Client: The surface this minibinder covers on 5-formyltetrahydrofolate cyclo-ligase takes in parts of helices, strands and loops.

The target sequence is: MTVSEAKQTQRKAGRAARKALGPEERKAANAALCAFLWQLAAVQNAQTILLYAAFGSEADLSALVEKAQAQGKTLAYPVCGEAYSLTAAVPGPDGWEMGQYGIRTPILSRSEILLPEALDLVLVPCTAFDADCFRVGMGKGYYDRYLPRCKNAVKIGIAFEAQRVEHAAVDEHDQRLDAYVTERGIYKWK

The starting binder is: SEEGEEGNLTPEERAEELQFIADEAGDPLEFALMLQAGKITRATVPALKKAGFSHEQTMSIASALWKSLKEEIDDFMYQRRKARAAQ

The two are predicted to dock like this:
Amino acid sequence: MTVSEAKQTQRKAGRAARKALGPEERKAANAALCAFLWQLAAVQNAQTILLYAAFGSEADLSALVEKAQAQGKTLAYPVCGEAYSLTAAVPGPDGWEMGQYGIRTPILSRSEILLPEALDLVLVPCTAFDADCFRVGMGKGYYDRYLPRCKNAVKIGIAFEAQRVEHAAVDEHDQRLDAYVTERGIYKWK
Amino acid sequence: SEEGEEGNLTPEERAEELQFIADEAGDPLEFALMLQAGKITRATVPALKKAGFSHEQTMSIASALWKSLKEEIDDFMYQRRKARAAQ
Repeated sequence: MTVSEAKQTQRKAGRAARKALGPEERKAANAALCAFLWQLAAVQNAQTILLYAAFGSEADLSALVEKAQAQGKTLAYPVCGEAYSLTAAVPGPDGWEMGQYGIRTPILSRSEILLPEALDLVLVPCTAFDADCFRVGMGKGYYDRYLPRCKNAVKIGIAFEAQRVEHAAVDEHDQRLDAYVTERGIYKWK
Repeated sequence: SEEGEEGNLTPEERAEELQFIADEAGDPLEFALMLQAGKITRATVPALKKAGFSHEQTMSIASALWKSLKEEIDDFMYQRRKARAAQ
């Protein structure tokens, strides 16, 4: 089995594991996950955060967003572009539009664009991850191309515990994260 | 380019979006329900604007509608999976 085939297998299994959470279990898991994130000094001290708007069965960070906004932190969202590029956009007044699946999306021309070097923290979604903080993403490589440019940011993966595998299927191009947070706790890389 | 305007997608971008939904849903019924929820949510935006809601109010309401519809889909799919596993 090639690494590419192993990644596809793990993506499918991780999506299935994520979707298997019941509605009440998912609500509780989202709350616990956000609470663990808020306990981290890296999160507390960050002034500029790139986060994601949850799609499908991804962990919902709304509770974290509320707390971060209340403290005046600058919150950026990823806007995907051509050639698998990522742009970190902070929407200004009237800087939101209705994107795919009913999720608000920053309008780039009405947003402040943050350079990757300006980010203090990047919160990274995945389909599968392991305890060594490797992950399998959505398959397009957006984050693996972007994360090396985030030279000053702590990089924390976000997942439900059920998405954990013993060994994430990765190759030399895959970026290791600094930590993972699930509804059951925190995995840190040493 | 015509792309980059508020939510308008090229045919290629639309095809990628549909594949992304199909991969995430994993079940044809869930896929169909998610597409309908998206259509309902998108149709709400111009209606709210015509009713005089501000842009921010409109985006907030539409986002809340999507979340509500998604929760109903998740509940339905969860109960369906439980029922099938119990046979």

Consultant: That surface runs from a basic helical patch, target R15, R18 and K19, past loop residues F55, Y101 and M138, to the strand around M98. Every structure and binding effect here comes from computation rather than measurement. Each step is compared with the reference, the best design so far.

Client: What about I21E/D23Y, in binder helix 1? I21 rests on target F55 and Y101, while D23 grazes R15.

Consultant: The prediction is essentially unchanged, so the start remains the reference. The binder shifts, with E21 only brushing target R15 and Y23 finding no lasting partner. The contacts don't explain why giving up the aromatic packing costs so little.

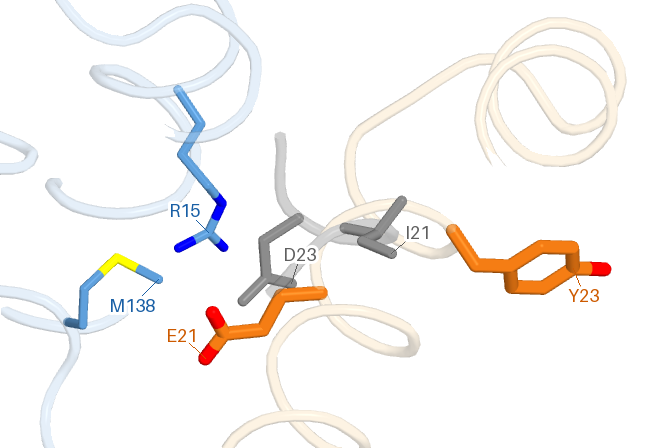
I21E/D23Y near target R15 and M138, with the old binder overlaid on the new pose, old side chains gray, new ones orange and target residues blue. Only one of the repeated predictions is pictured each time, with dashes for its possible hydrogen bonds; only those that persist from model to model count as bonds in the text.

Client: And E56I in helix 3, where the glutamate just reaches target D94?

Consultant: It comes out about level and is not kept. I56 lies against target P93, a nonpolar contact that apparently adds little.

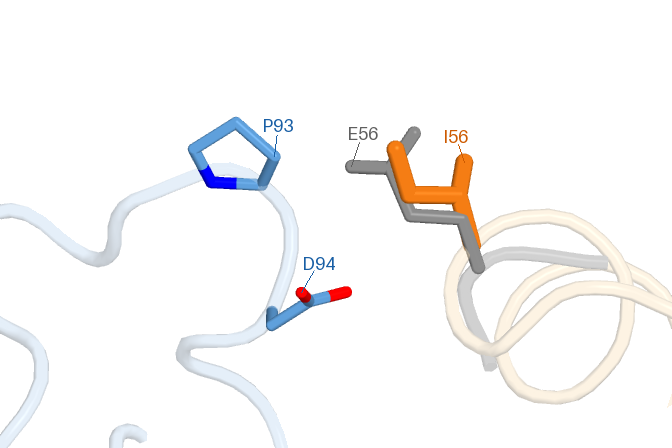
E56I beside target P93 and D94.

Client: How does D23I/H55Y fare? D23 grazes target R15; H55, in helix 3, sits against target D94 and hydrogen-bonds to the W96 backbone.

Consultant: Predicted binding holds steady, and the reference stays. I23 packs against target R15 and bonds to it through its own backbone. Y55 reproduces the histidine's contacts, suggesting that either polar ring serves.

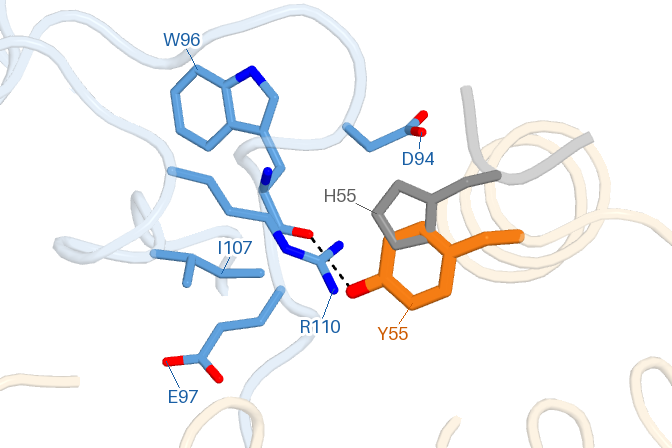
H55Y with target D94, W96 and E97.

Client: Take F20M/I21L, in helix 1. Both old residues press on target F55 and Y101, and F20 also meets M138.

Consultant: That is a predicted gain, and both swaps enter the reference. M20 contacts target F55 and M138, while L21 keeps F55 and Y101. Flexible methionine and differently branched leucine may fit this hydrophobic patch more comfortably, though neither can be credited alone.

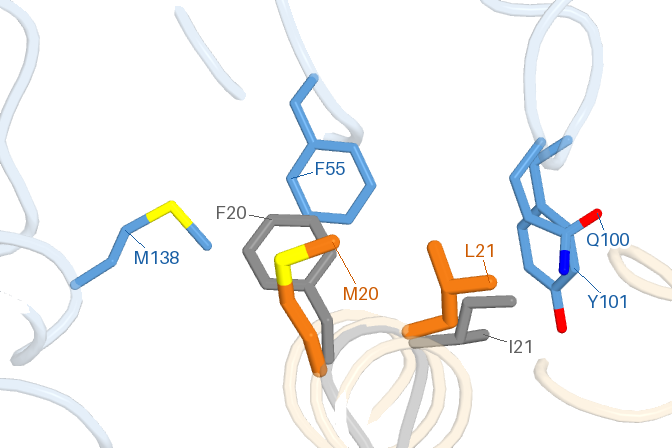
F20M/I21L among target F55, Y101 and M138.

Client: What of E3K/D23W? Loop residue E3 has no stable contact, and the D23 backbone now hydrogen-bonds to target R15.

Consultant: No real change is predicted, so neither carries forward. K3 skims target C80, E97 and T105. W23 keeps the backbone bond and spreads over target R11, R15, T127 and M138, so covering more surface need not improve a design.

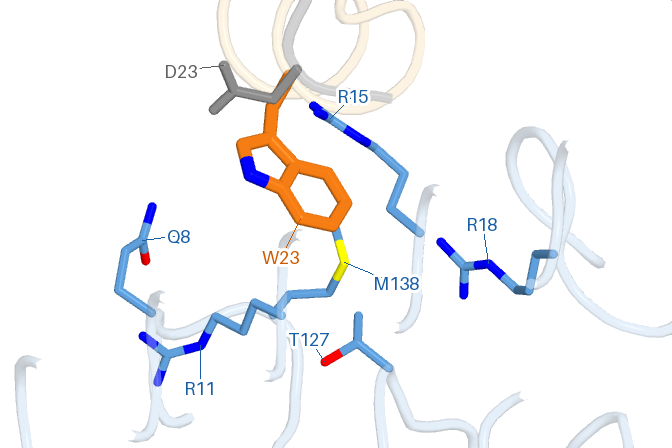
D23W with target R11, R15, T127 and M138.

Client: Next is L35I/Y78S. L35, in helix 2, touches target Y101; Y78, in helix 3, lies across target L21, G22 and P23.

Consultant: The pair gives a predicted loss and is dropped. I35 still meets target Y101, but S78 has no steady contact. Serine is probably too short to replace the ring, although this step doesn't separate the swaps.

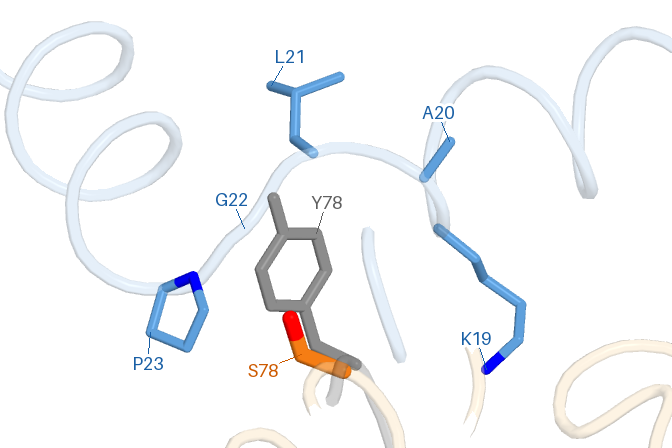
Y78S opposite target L21, G22 and P23.

Client: And K70W/R81G, in helix 3? K70 contacts target G56 and R81 contacts target K19, each hydrogen-bonding to its partner's backbone.

Consultant: The predicted result is a draw, leaving the reference in place. The pose moves, W70 settles against target R26, G56 and S57, and G81 loses touch. New packing may offset the lost bonds, or those bonds may matter little.

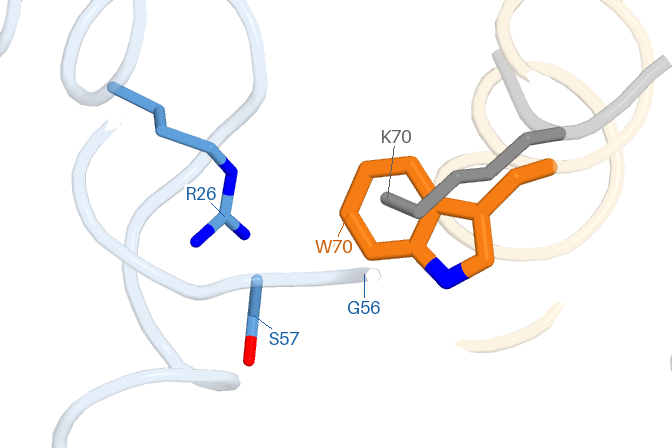
K70W near target R26, G56 and S57.

Client: What happens with G26S/W66Q? Loop residue G26 has no regular partner, and W66, in helix 3, leans on target Y101 and G102.

Consultant: A predicted gain makes this the new reference. S26 reaches target K19, and Q66 retains G102. Binder E17 also gains hydrogen bonds to the backbone of target Q100 and Y101. Removing the bulky ring might let that turn settle, but those bonds also appear with K70W/R81G without benefit, so the cause is uncertain.

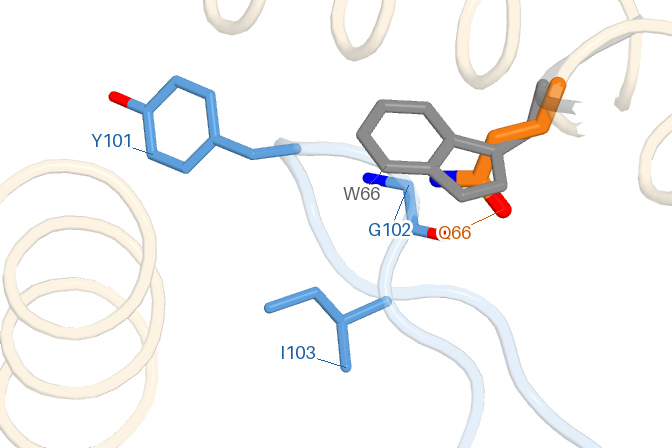
W66Q beside target Y101, G102 and I103.

Client: How about E30W alone? E30, in helix 2, forms a salt bridge with target K19.

Consultant: The predicted loss is large, and the swap is rejected. The binder can't be placed reliably, so there are no new contacts to read. Tryptophan removes the charge that complements target K19 and adds bulk; either could be responsible.

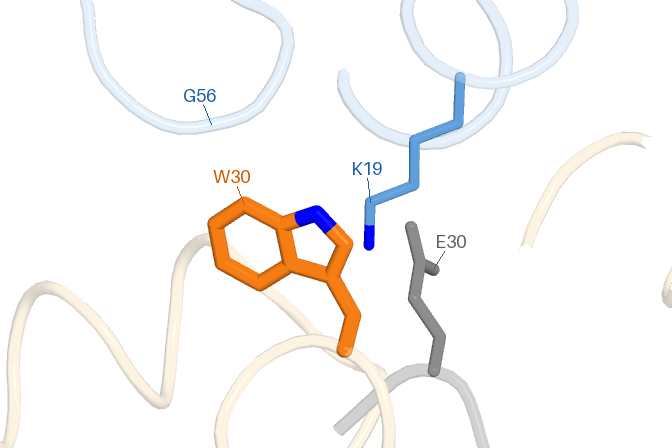
E30W with target K19 and G56.

Client: And G38V, also in helix 2? The glycine lightly touches target Q100, Y101 and G102.

Consultant: This brings a predicted gain, and V38 joins the reference. It packs against target Y101, while binder L9 and E13 pick up target Q100 and binder E17 lets go of it. Valine plausibly fills space beside the ring that glycine leaves empty. Here the credit belongs to a single swap.

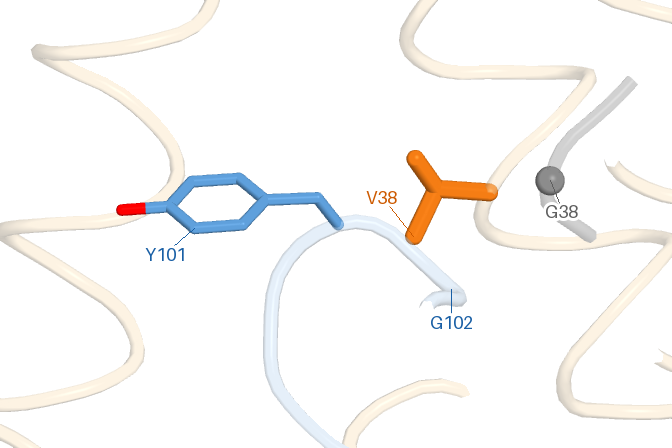
G38V next to target Y101 and G102.

Client: Consider E16Q/D75N. E16, in helix 1, hydrogen-bonds to target Q100; D75, in helix 3, skims target P23.

Consultant: The prediction hardly moves, and the reference stands. Q16 keeps the bond, and N75 keeps the glancing contact. Amides can hydrogen-bond too, so neither negative charge seems necessary.

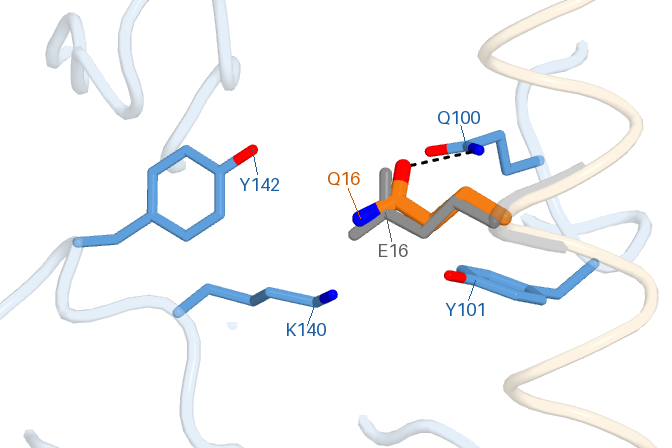
E16Q near target Q100, Y101 and K140.

Client: What about E24F/R81K? E24, in helix 1, forms salt bridges with target R18 and K19, hydrogen-bonds to S57 and lies against F55 and G56. Binder R81 now only grazes target K19 and L21.

Consultant: Together they produce a large predicted loss and are discarded. F24 touches target K19, G56 and S57 without the salt bridges or hydrogen bonds, and binder D23 loses target R15. K81 has no lasting contact. Since an earlier step tolerates losing R81, the missing carboxylate is the likelier cause.

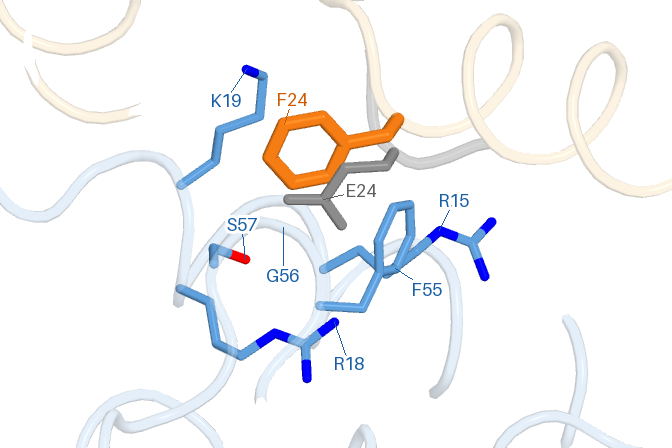
E24F among target R18, K19, G56 and S57.

Client: How does E13N/Y78S do? E13, in helix 1, rests on target Q100 and bonds to it through its own backbone; Y78 covers target G22 and P23.

Consultant: It shows a large predicted loss, so the reference holds. N13 merely brushes target C80 and G81, S78 loses contact, and binder L9 and E16 release target Q100. Both steps containing Y78S lose ground, which implicates it, while the disruption around Q100 may deepen this loss.

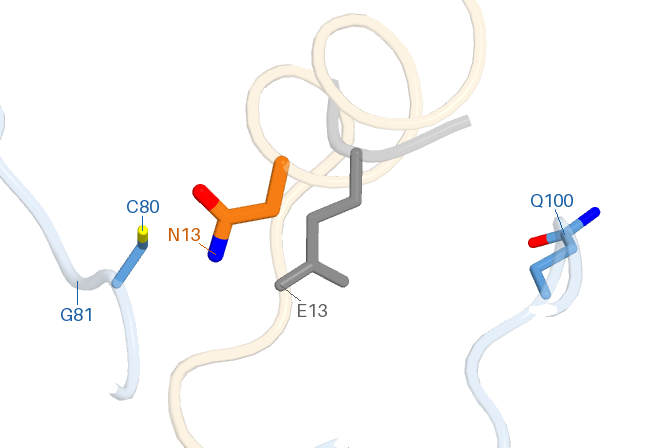
E13N with target C80, G81 and Q100.

Client: And L9V/D23L? Loop residue L9 sits against target Q100, and D23 has its packing and backbone bond with target R15.

Consultant: A large loss is predicted, and neither swap stays. No dependable pose emerges, so contacts can't explain it. Earlier steps tolerate tyrosine, isoleucine and tryptophan at binder position 23, which casts suspicion on the shorter V9, though those steps use different references.

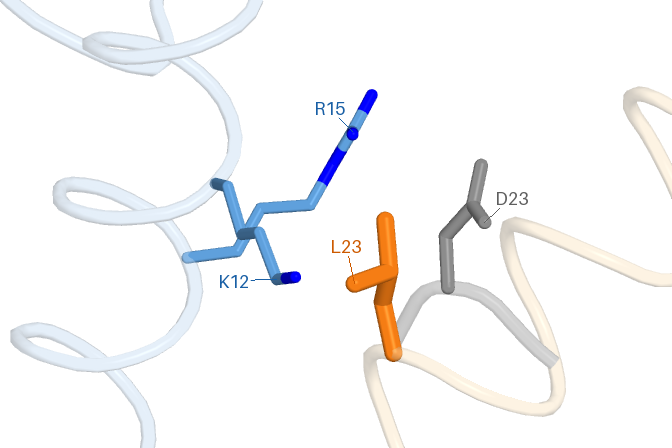
D23L near target K12 and R15.

Client: What does L9Q/M20L do? L9 contacts target Q100, and M20, in helix 1, now nestles against target F55, Y101 and M138.

Consultant: It ends in a predicted loss and is set aside. Q9 scarcely reaches target Q100, and binder E16 loses its bond there. L20 keeps target F55 and Y101 but misses M138. Looser contact at Q100, leucine's shorter reach or both could account for it.

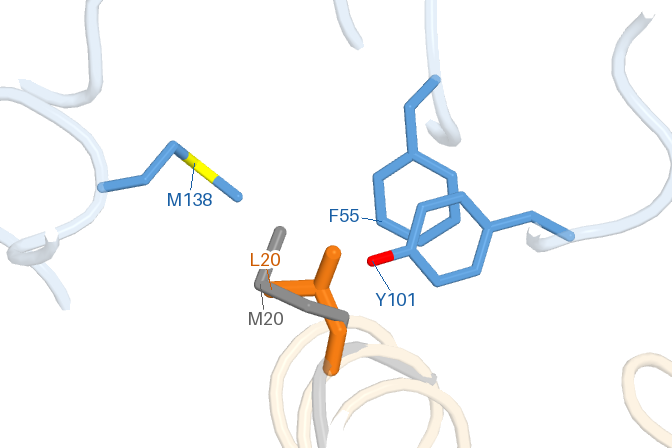
M20L beside target F55, Y101 and M138.

Client: Which design is best overall?

Consultant: The one carrying F20M/I21L/G26S/G38V/W66Q, a large predicted gain over the start, with a confidently modelled interface.

Its sequence is: SEEGEEGNLTPEERAEELQMLADEASDPLEFALMLQAVKITRATVPALKKAGFSHEQTMSIASALQKSLKEEIDDFMYQRRKARAAQ

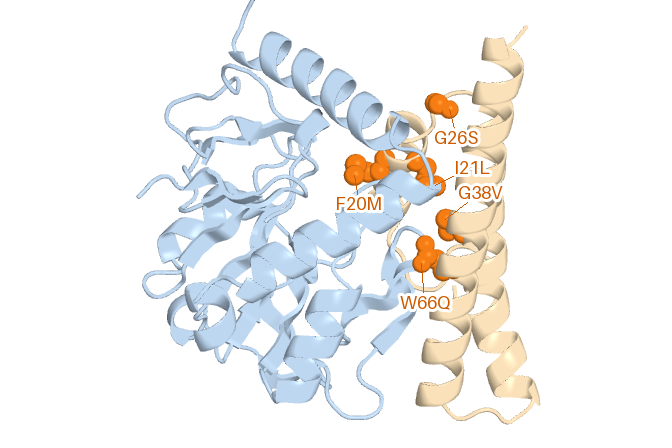
The whole final complex, with the target pale blue, the binder pale orange and side chains that differ from the start as orange spheres.

Client: So what does this target want from a binder?

Consultant: The predictions favor nonpolar side chains against target F55, Y101 and M138: binder M20 and L21, supported as a pair, and V38, supported on its own. They favor acids opposite the basic patch, with binder E24 meeting target R18, K19 and S57, and binder E30 meeting K19. Binder S26 and Q66 are also favored together.

Less directly, they support keeping binder L9 and E13 against target Q100, and the binder's Y78 ring over target G22 and P23. Binder T41 and V45 on target M98, and binder M59 on target W96 and E97, complete that side of the interface but are never varied.

The predictions argue against replacing the acids at binder positions 24 and 30 with aromatics, and probably against shortening positions 9, 13 and 78. Larger or greasier side chains at binder positions 23, 56 and 70 can add contacts, yet bring no predicted gain in these steps.